Nanobody mutants against small ribosomal subunit protein bS6

The target is small ribosomal subunit protein bS6 from the Patescibacteria group, possibly a single domain of it.

Target sequence: MRKYRLILVLKSDIKKEEKQKLLDDVKKWAGKISEEKVEEIGEKKFAYTIKHEKKGDYVMIRFSSERVEGDLEKRILMQNSVLRHLLIRD

Starting nanobody, numbered sequentially along the chain: QVQLVESGGGLVQPGGRLRLSCAASGFTFSLFFMQWYRQSPGTERELVAAILPDVGITDYGDSVKGRFTISRDNAKTTVYLEMNSLKPEDTATYYCSAADSRGRYWGRGTQVTVSS

Co-folded model of the target and the binder:
């Protein structure tokens, strides 16, 4: 069992319902996980522009898993609402 | 071309302080997540601290929270680790790491030894 941190930088203007669905989907795409905790870091301005955005909404998802599903990051990259992500294994 | 060069390690007594530096070159520093990892013999490498690009948001491993502080200076392309209240269990090789969604780079490491 290994601990992971998934950092998401989201478009700041997405609707709350869309954001919640995205977060739920990401947890599902990660596969069999436990002890998940979502930390809302909040909106921050960039020093430069990312995909025509000057700011983003930062969220961290902490979770435990024996093996993260191999297509998790591929599915995240397909989401227009996700400006950047980083998956860190502790 | 990517280089991460750690410095500032050494021998220190329990309760002491050290400041590690990691000089970075060969990539756009401000776009990368920067981290410190550590590894003791016979153990897996563990996350010590991470700092997000642009905005300076930080996160820490449980064993060092409240004692260590990560920071970055984008103008000097350098990341730091301030280590306070050092304990013998902090003895390890400390590695600087730079990551984005495409991959991860590692420095050679610097040794920190906490012993009386």
């Amino acid at each position: 069992m290994r601990k992971y941190r998934l950092i998401l930088v989201l478009k700041s203007d997405i609707k709350k319902e869309e954001k919640q669905k995205l977060l739920d989907d990401v947890k599902k795409w990660a596969g069999k996980i436990s002890e998940e905790k979502v930390e809302e870091i909040g909106e921050k301005k960039f020093a430069y522009t990312i995909k025509h955005e000057k700011k983003g909404d930062y969220v961290m998802i902490r979770f435990s898993s024996e093996r993260v599903e191999g297509d998790l990051e591929k599915r995240i990259l397909m989401q227009n609402s996700v400006l950047r992500h980083l998956l860190i294994r502790d | 071309q990517v280089q991460l060069v750690e410095s500032g390690g050494g021998l220190v007594q329990p309760g002491g302080r050290l400041r590690l530096s990691c000089a970075a070159s060969g990539f756009t520093f401000s776009l990368f997540f920067m981290q410190w990892y550590r590894q003791s013999p016979g153990t897996e490498r563990e996350l010590v601290a991470a700092i997000l690009p642009d905005v300076g948001i930080t996160d820490y491993g449980d064993s060092v929270k409240g004692r260590f502080t990560i920071s970055r200076d984008n103008a000097k392309t350098t990341v730091y680790l301030e280590m306070n209240s050092l304990k013998p269990e902090d003895t390890a090789t400390y590695y600087c790491s730079a990551a984005d969604s495409r991959g991860r780079y590692w420095g050679r490491g610097t040794q920190v030894t906490v012993s009386s």

All structures and binding effects described here come from computation, not measurement.

Mutant 1. With L52V in CDR2, the binder is predicted to bind about as readily as the starting design, which remains the template. Leu52 rests against target Ile7 and Tyr58, whereas the shorter valine reaches only Ile7. New contacts elsewhere, including a hydrogen bond from binder Ser101 to target His85, may offset the loss.

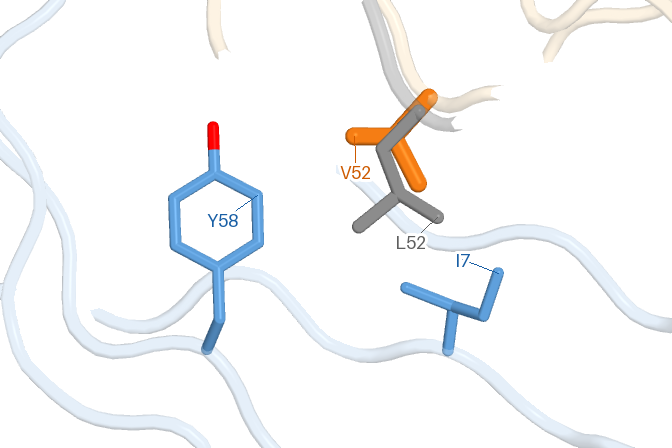
L52V beside target Ile7 and Tyr58, with the old side chain gray, the new one orange and target residues blue. These views use one predicted model apiece and draw its polar contacts as dashes; the text counts only contacts that most of the models share.

Mutant 2. For L31I in CDR1, the computed effect on binding is essentially null. Isoleucine gives up the leucine's packing against target Tyr48 but keeps the backbone hydrogen bond to target Arg84. That side-chain packing therefore seems dispensable.

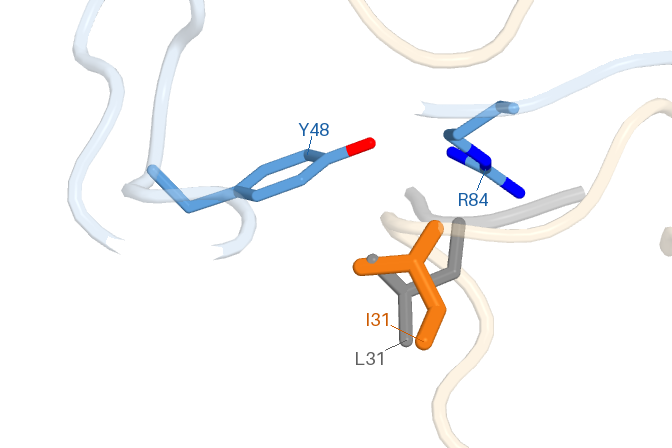
L31I with target Tyr48 and Arg84.

Mutant 3. With F32N in CDR1, predicted binding weakens sharply. Phe32 only grazes target Arg84, yet the asparagine mutant cannot be placed reliably on the target. So slight a contact does not explain the loss; the aromatic ring may instead support the shape of the binder's loop.

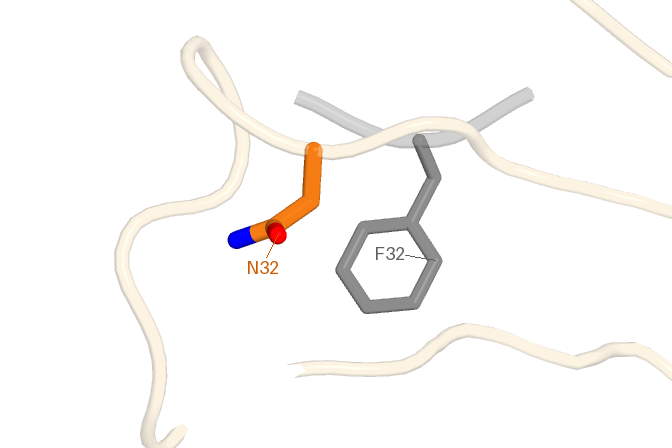
F32N, with no target residue near enough to be drawn.

Mutant 4. A99L in CDR3 lowers predicted affinity relative to the template. Ala99 lies at the edge of contact with target Leu86, and the leucine mutant has no dependable modelled binding position. The larger side chain may not fit the available space.

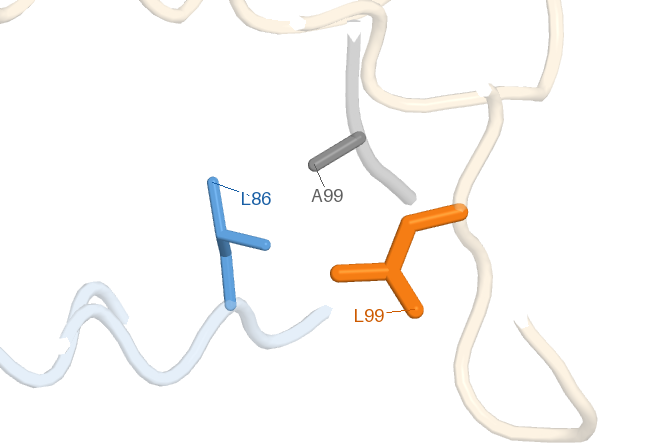
A99L with target Leu86.

Mutant 5. Carrying I57V in CDR2, the binder is expected to bind much as before. Ile57 lies against target Ile41, Lys44 and Tyr58. Valine, a methyl group smaller, loses Tyr58 but holds the others, which apparently suffices.

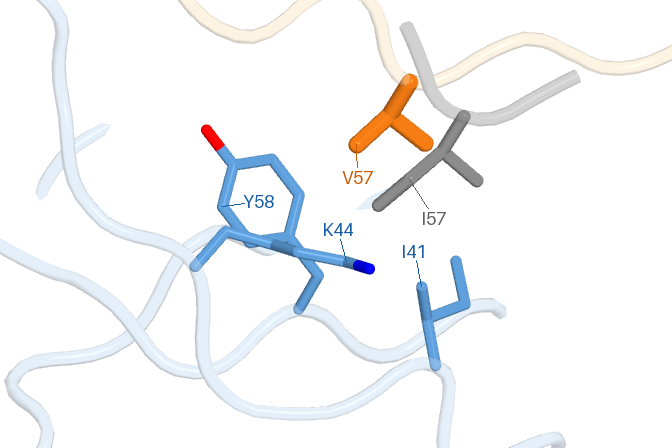
I57V with target Ile41, Lys44 and Tyr58.

Mutant 6. The predicted effect of F33L in CDR1 is strongly unfavorable. Phe33 covers Ile7 and Leu86, hydrophobic residues on the target's strands, and with leucine no convincing complex emerges. Hydrophobicity alone seems insufficient here, suggesting that the ring's size or flat shape matters.

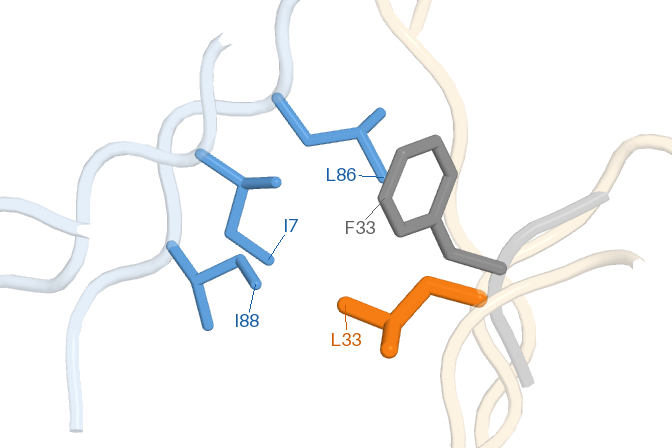
F33L with target Ile7, Leu86 and Ile88.

Mutant 7. With S101T in CDR3, modelled binding holds steady. Ser101 scarcely reaches target His85, while threonine, with its added methyl group, packs against both Arg84 and His85. This extra contact brings no evident benefit, and the serine is kept.

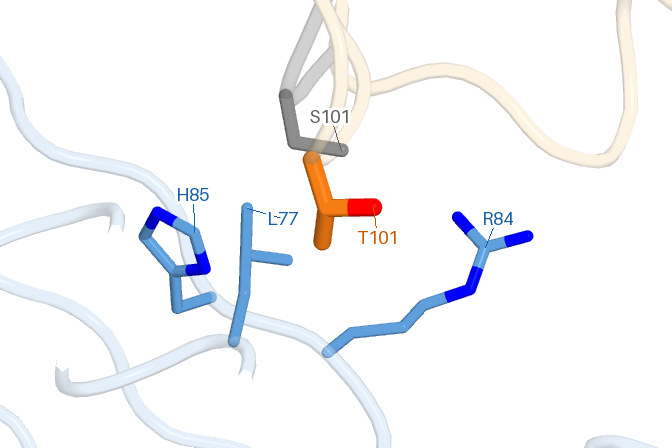
S101T with target Leu77, Arg84 and His85.

Mutant 8. Under F33K, computed affinity falls far below that of the template. The phenyl ring that lies on target Ile7 and Leu86 gives way to a flexible, charged chain, and the binder's placement becomes uncertain. Burying a charge there would be costly, but since leucine also fares badly, loss of the ring is the likely common cause.

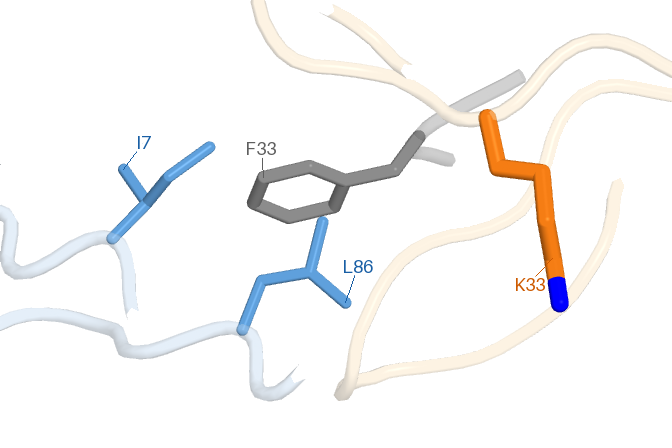
F33K with target Ile7 and Leu86.

Mutant 9. The L31R binder is predicted to engage the target about as well as the template does. Like leucine, arginine leans on target Tyr48 and keeps the backbone hydrogen bond to target Arg84, although binder Ile57 loses touch with target Ile41. Tolerance of a charge suggests that position 31 is partly exposed to solvent.

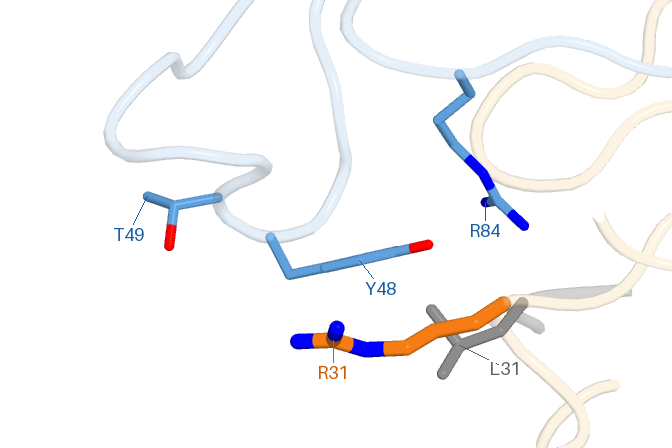
L31R with target Tyr48, Thr49 and Arg84.

Mutant 10. D54P in CDR2 has a roughly neutral effect on predicted binding. Asp54 contacts Tyr48 in a target loop, whereas proline sits against nearby Phe46. Target Tyr58 gains a hydrogen bond to the backbone of binder Pro53 and loses contact with binder Val55. These changes may cancel, and the acidic group appears not to be essential.

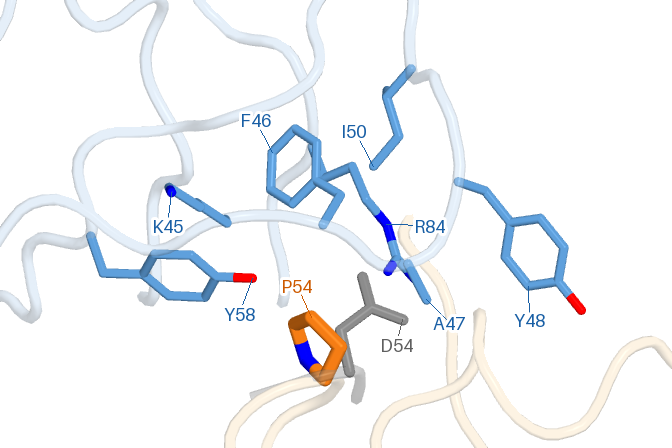
D54P with nearby target residues, including Phe46, Tyr48 and Tyr58.

Mutant 11. With D54F, modelled binding weakens. The aspartate's contact with target Tyr48 is replaced by no well-defined arrangement of the complex. Although the neighboring target loop is rich in aromatic residues, a phenyl ring may be too bulky where the compact proline is accepted.

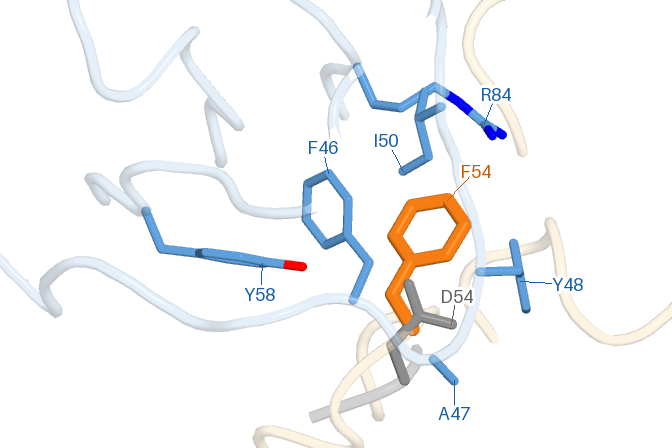
D54F with nearby target residues, including Phe46, Tyr48 and Ile50.

Mutant 12. S101D raises predicted affinity over the template. Where serine just brushes target His85, aspartate packs against Leu77, Arg84 and His85 and forms a hydrogen bond to the His85 backbone. Binder Val55 loses its contacts with target Lys44 and Tyr58. Since threonine adds packing without benefit, the gain plausibly comes from the carboxylate, a good hydrogen-bond acceptor now placed near a positive charge. This mutant becomes the template.

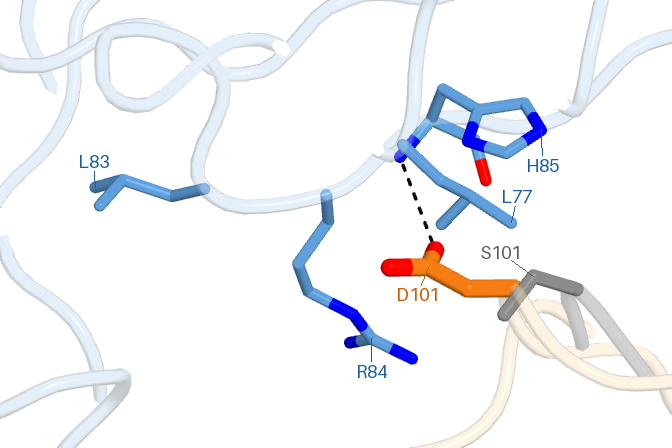
S101D with target Leu77, Leu83, Arg84 and His85.

Mutant 13. With D54W added, the binder is expected to bind less readily. In the new template, Asp54 touches target Phe46 and forms a hydrogen bond to target Tyr58. Tryptophan loses that bond but spreads across Phe46, Ala47, Tyr48, Ile50 and Arg84. Binder Val55 regains its contacts and Asp101 forms a salt bridge with target Arg84, while binder Phe33 parts from that arginine. The broader contact does not explain the decline, but together with D54F the result suggests that large aromatic side chains fit poorly here.

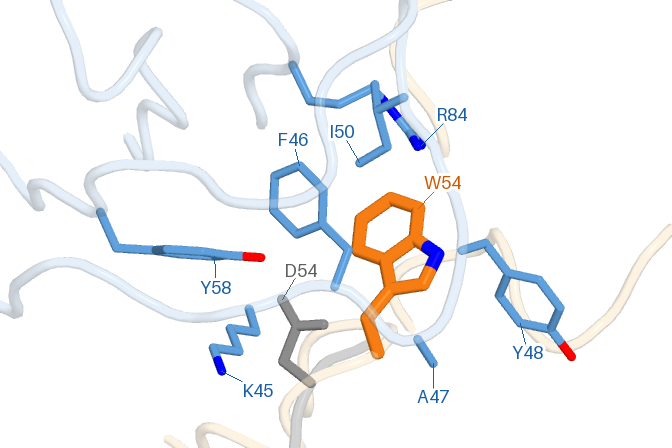
D54W with nearby target residues, including Phe46, Tyr48, Tyr58 and Arg84.

Mutant 14. For L31F, the modelled effect on binding is negligible, and the template is unchanged. Phenylalanine reproduces the leucine's packing on target Tyr48 and its backbone hydrogen bond to target Arg84. That bond persists with every residue tried at position 31, which may explain the tolerance.

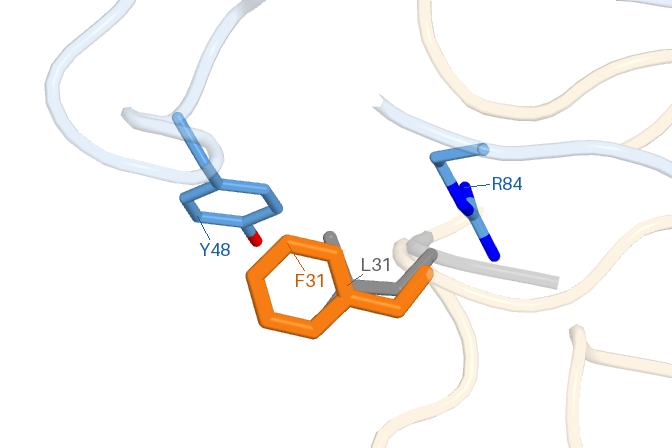
L31F with target Tyr48 and Arg84.

Mutant 15. With D101E, predicted binding improves greatly. Glutamate keeps the aspartate's packing on target Leu77, Arg84 and His85 and its hydrogen bond to the His85 backbone, and adds a salt bridge with Arg84. The extra methylene probably lets the carboxylate serve both polar partners comfortably. Binder Val55 also returns to target Lys44, and binder Ala99 settles against target Leu86. The mutation is carried into the template.

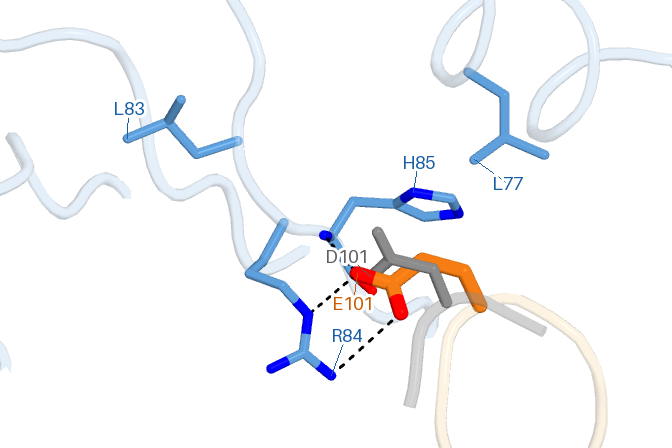
D101E with target Leu77, Leu83, Arg84 and His85.

Mutant 16. E101A leaves computed affinity far below the template's. Alanine loses the salt bridge with target Arg84 and the hydrogen bond to the His85 backbone, and only skims target Glu73, Leu77 and His85. Binder Ile57 also separates from target Ile41. The result supports a major role for the glutamate side chain, which is retained.

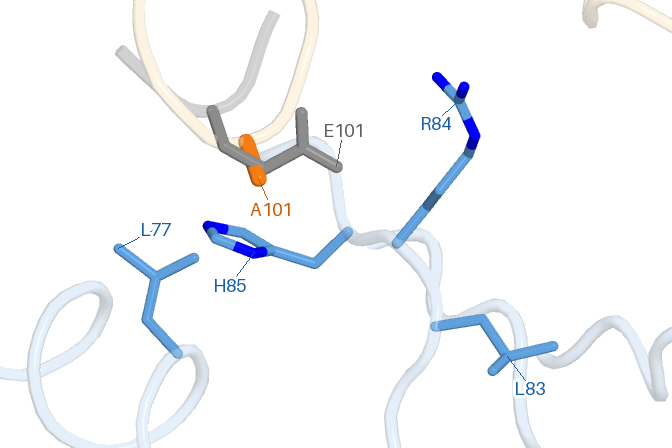
E101A with target Leu77, Leu83, Arg84 and His85.

The best design overall is mutant 15, which differs from the starting nanobody only by S101E. It is predicted to bind far better, with a confidently modelled interface.

Final sequence: QVQLVESGGGLVQPGGRLRLSCAASGFTFSLFFMQWYRQSPGTERELVAAILPDVGITDYGDSVKGRFTISRDNAKTTVYLEMNSLKPEDTATYYCSAADERGRYWGRGTQVTVSS

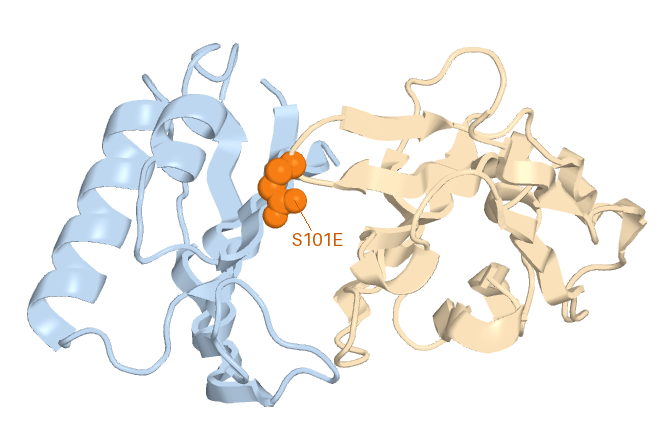
The final complex, with the target pale blue, the binder pale orange and the side chain that differs from the start as orange spheres.

Against this target, the predictions favor a long acidic side chain at binder position 101, able to pair with target Arg84 while accepting a hydrogen bond from the His85 backbone. Glutamate does best, aspartate helps less, and small uncharged residues fall well short. They also favor phenylalanine at position 33, over the target's Ile7 and Leu86, along with phenylalanine at 32 and a small residue at 99.

Aliphatic residues at binder positions 52, 55 and 57 cover target Ile7, Ile41, Lys44 and Tyr58, with valine tolerated at 52 or 57. Position 31 accepts varied side chains, its backbone bonding to target Arg84, while position 54 suits a compact residue such as aspartate or proline. The final model also has salt bridges from binder Asp59 to target Arg5 and Arg62 and from binder Glu44 to target Arg2, and framework Leu47 packs on target Arg5, Ile88 and Asp90, although these positions are untested. The predictions argue against removing the ring at 32 or 33, placing a large aromatic residue at 54, enlarging 99 to leucine, or giving up the carboxylate at 101.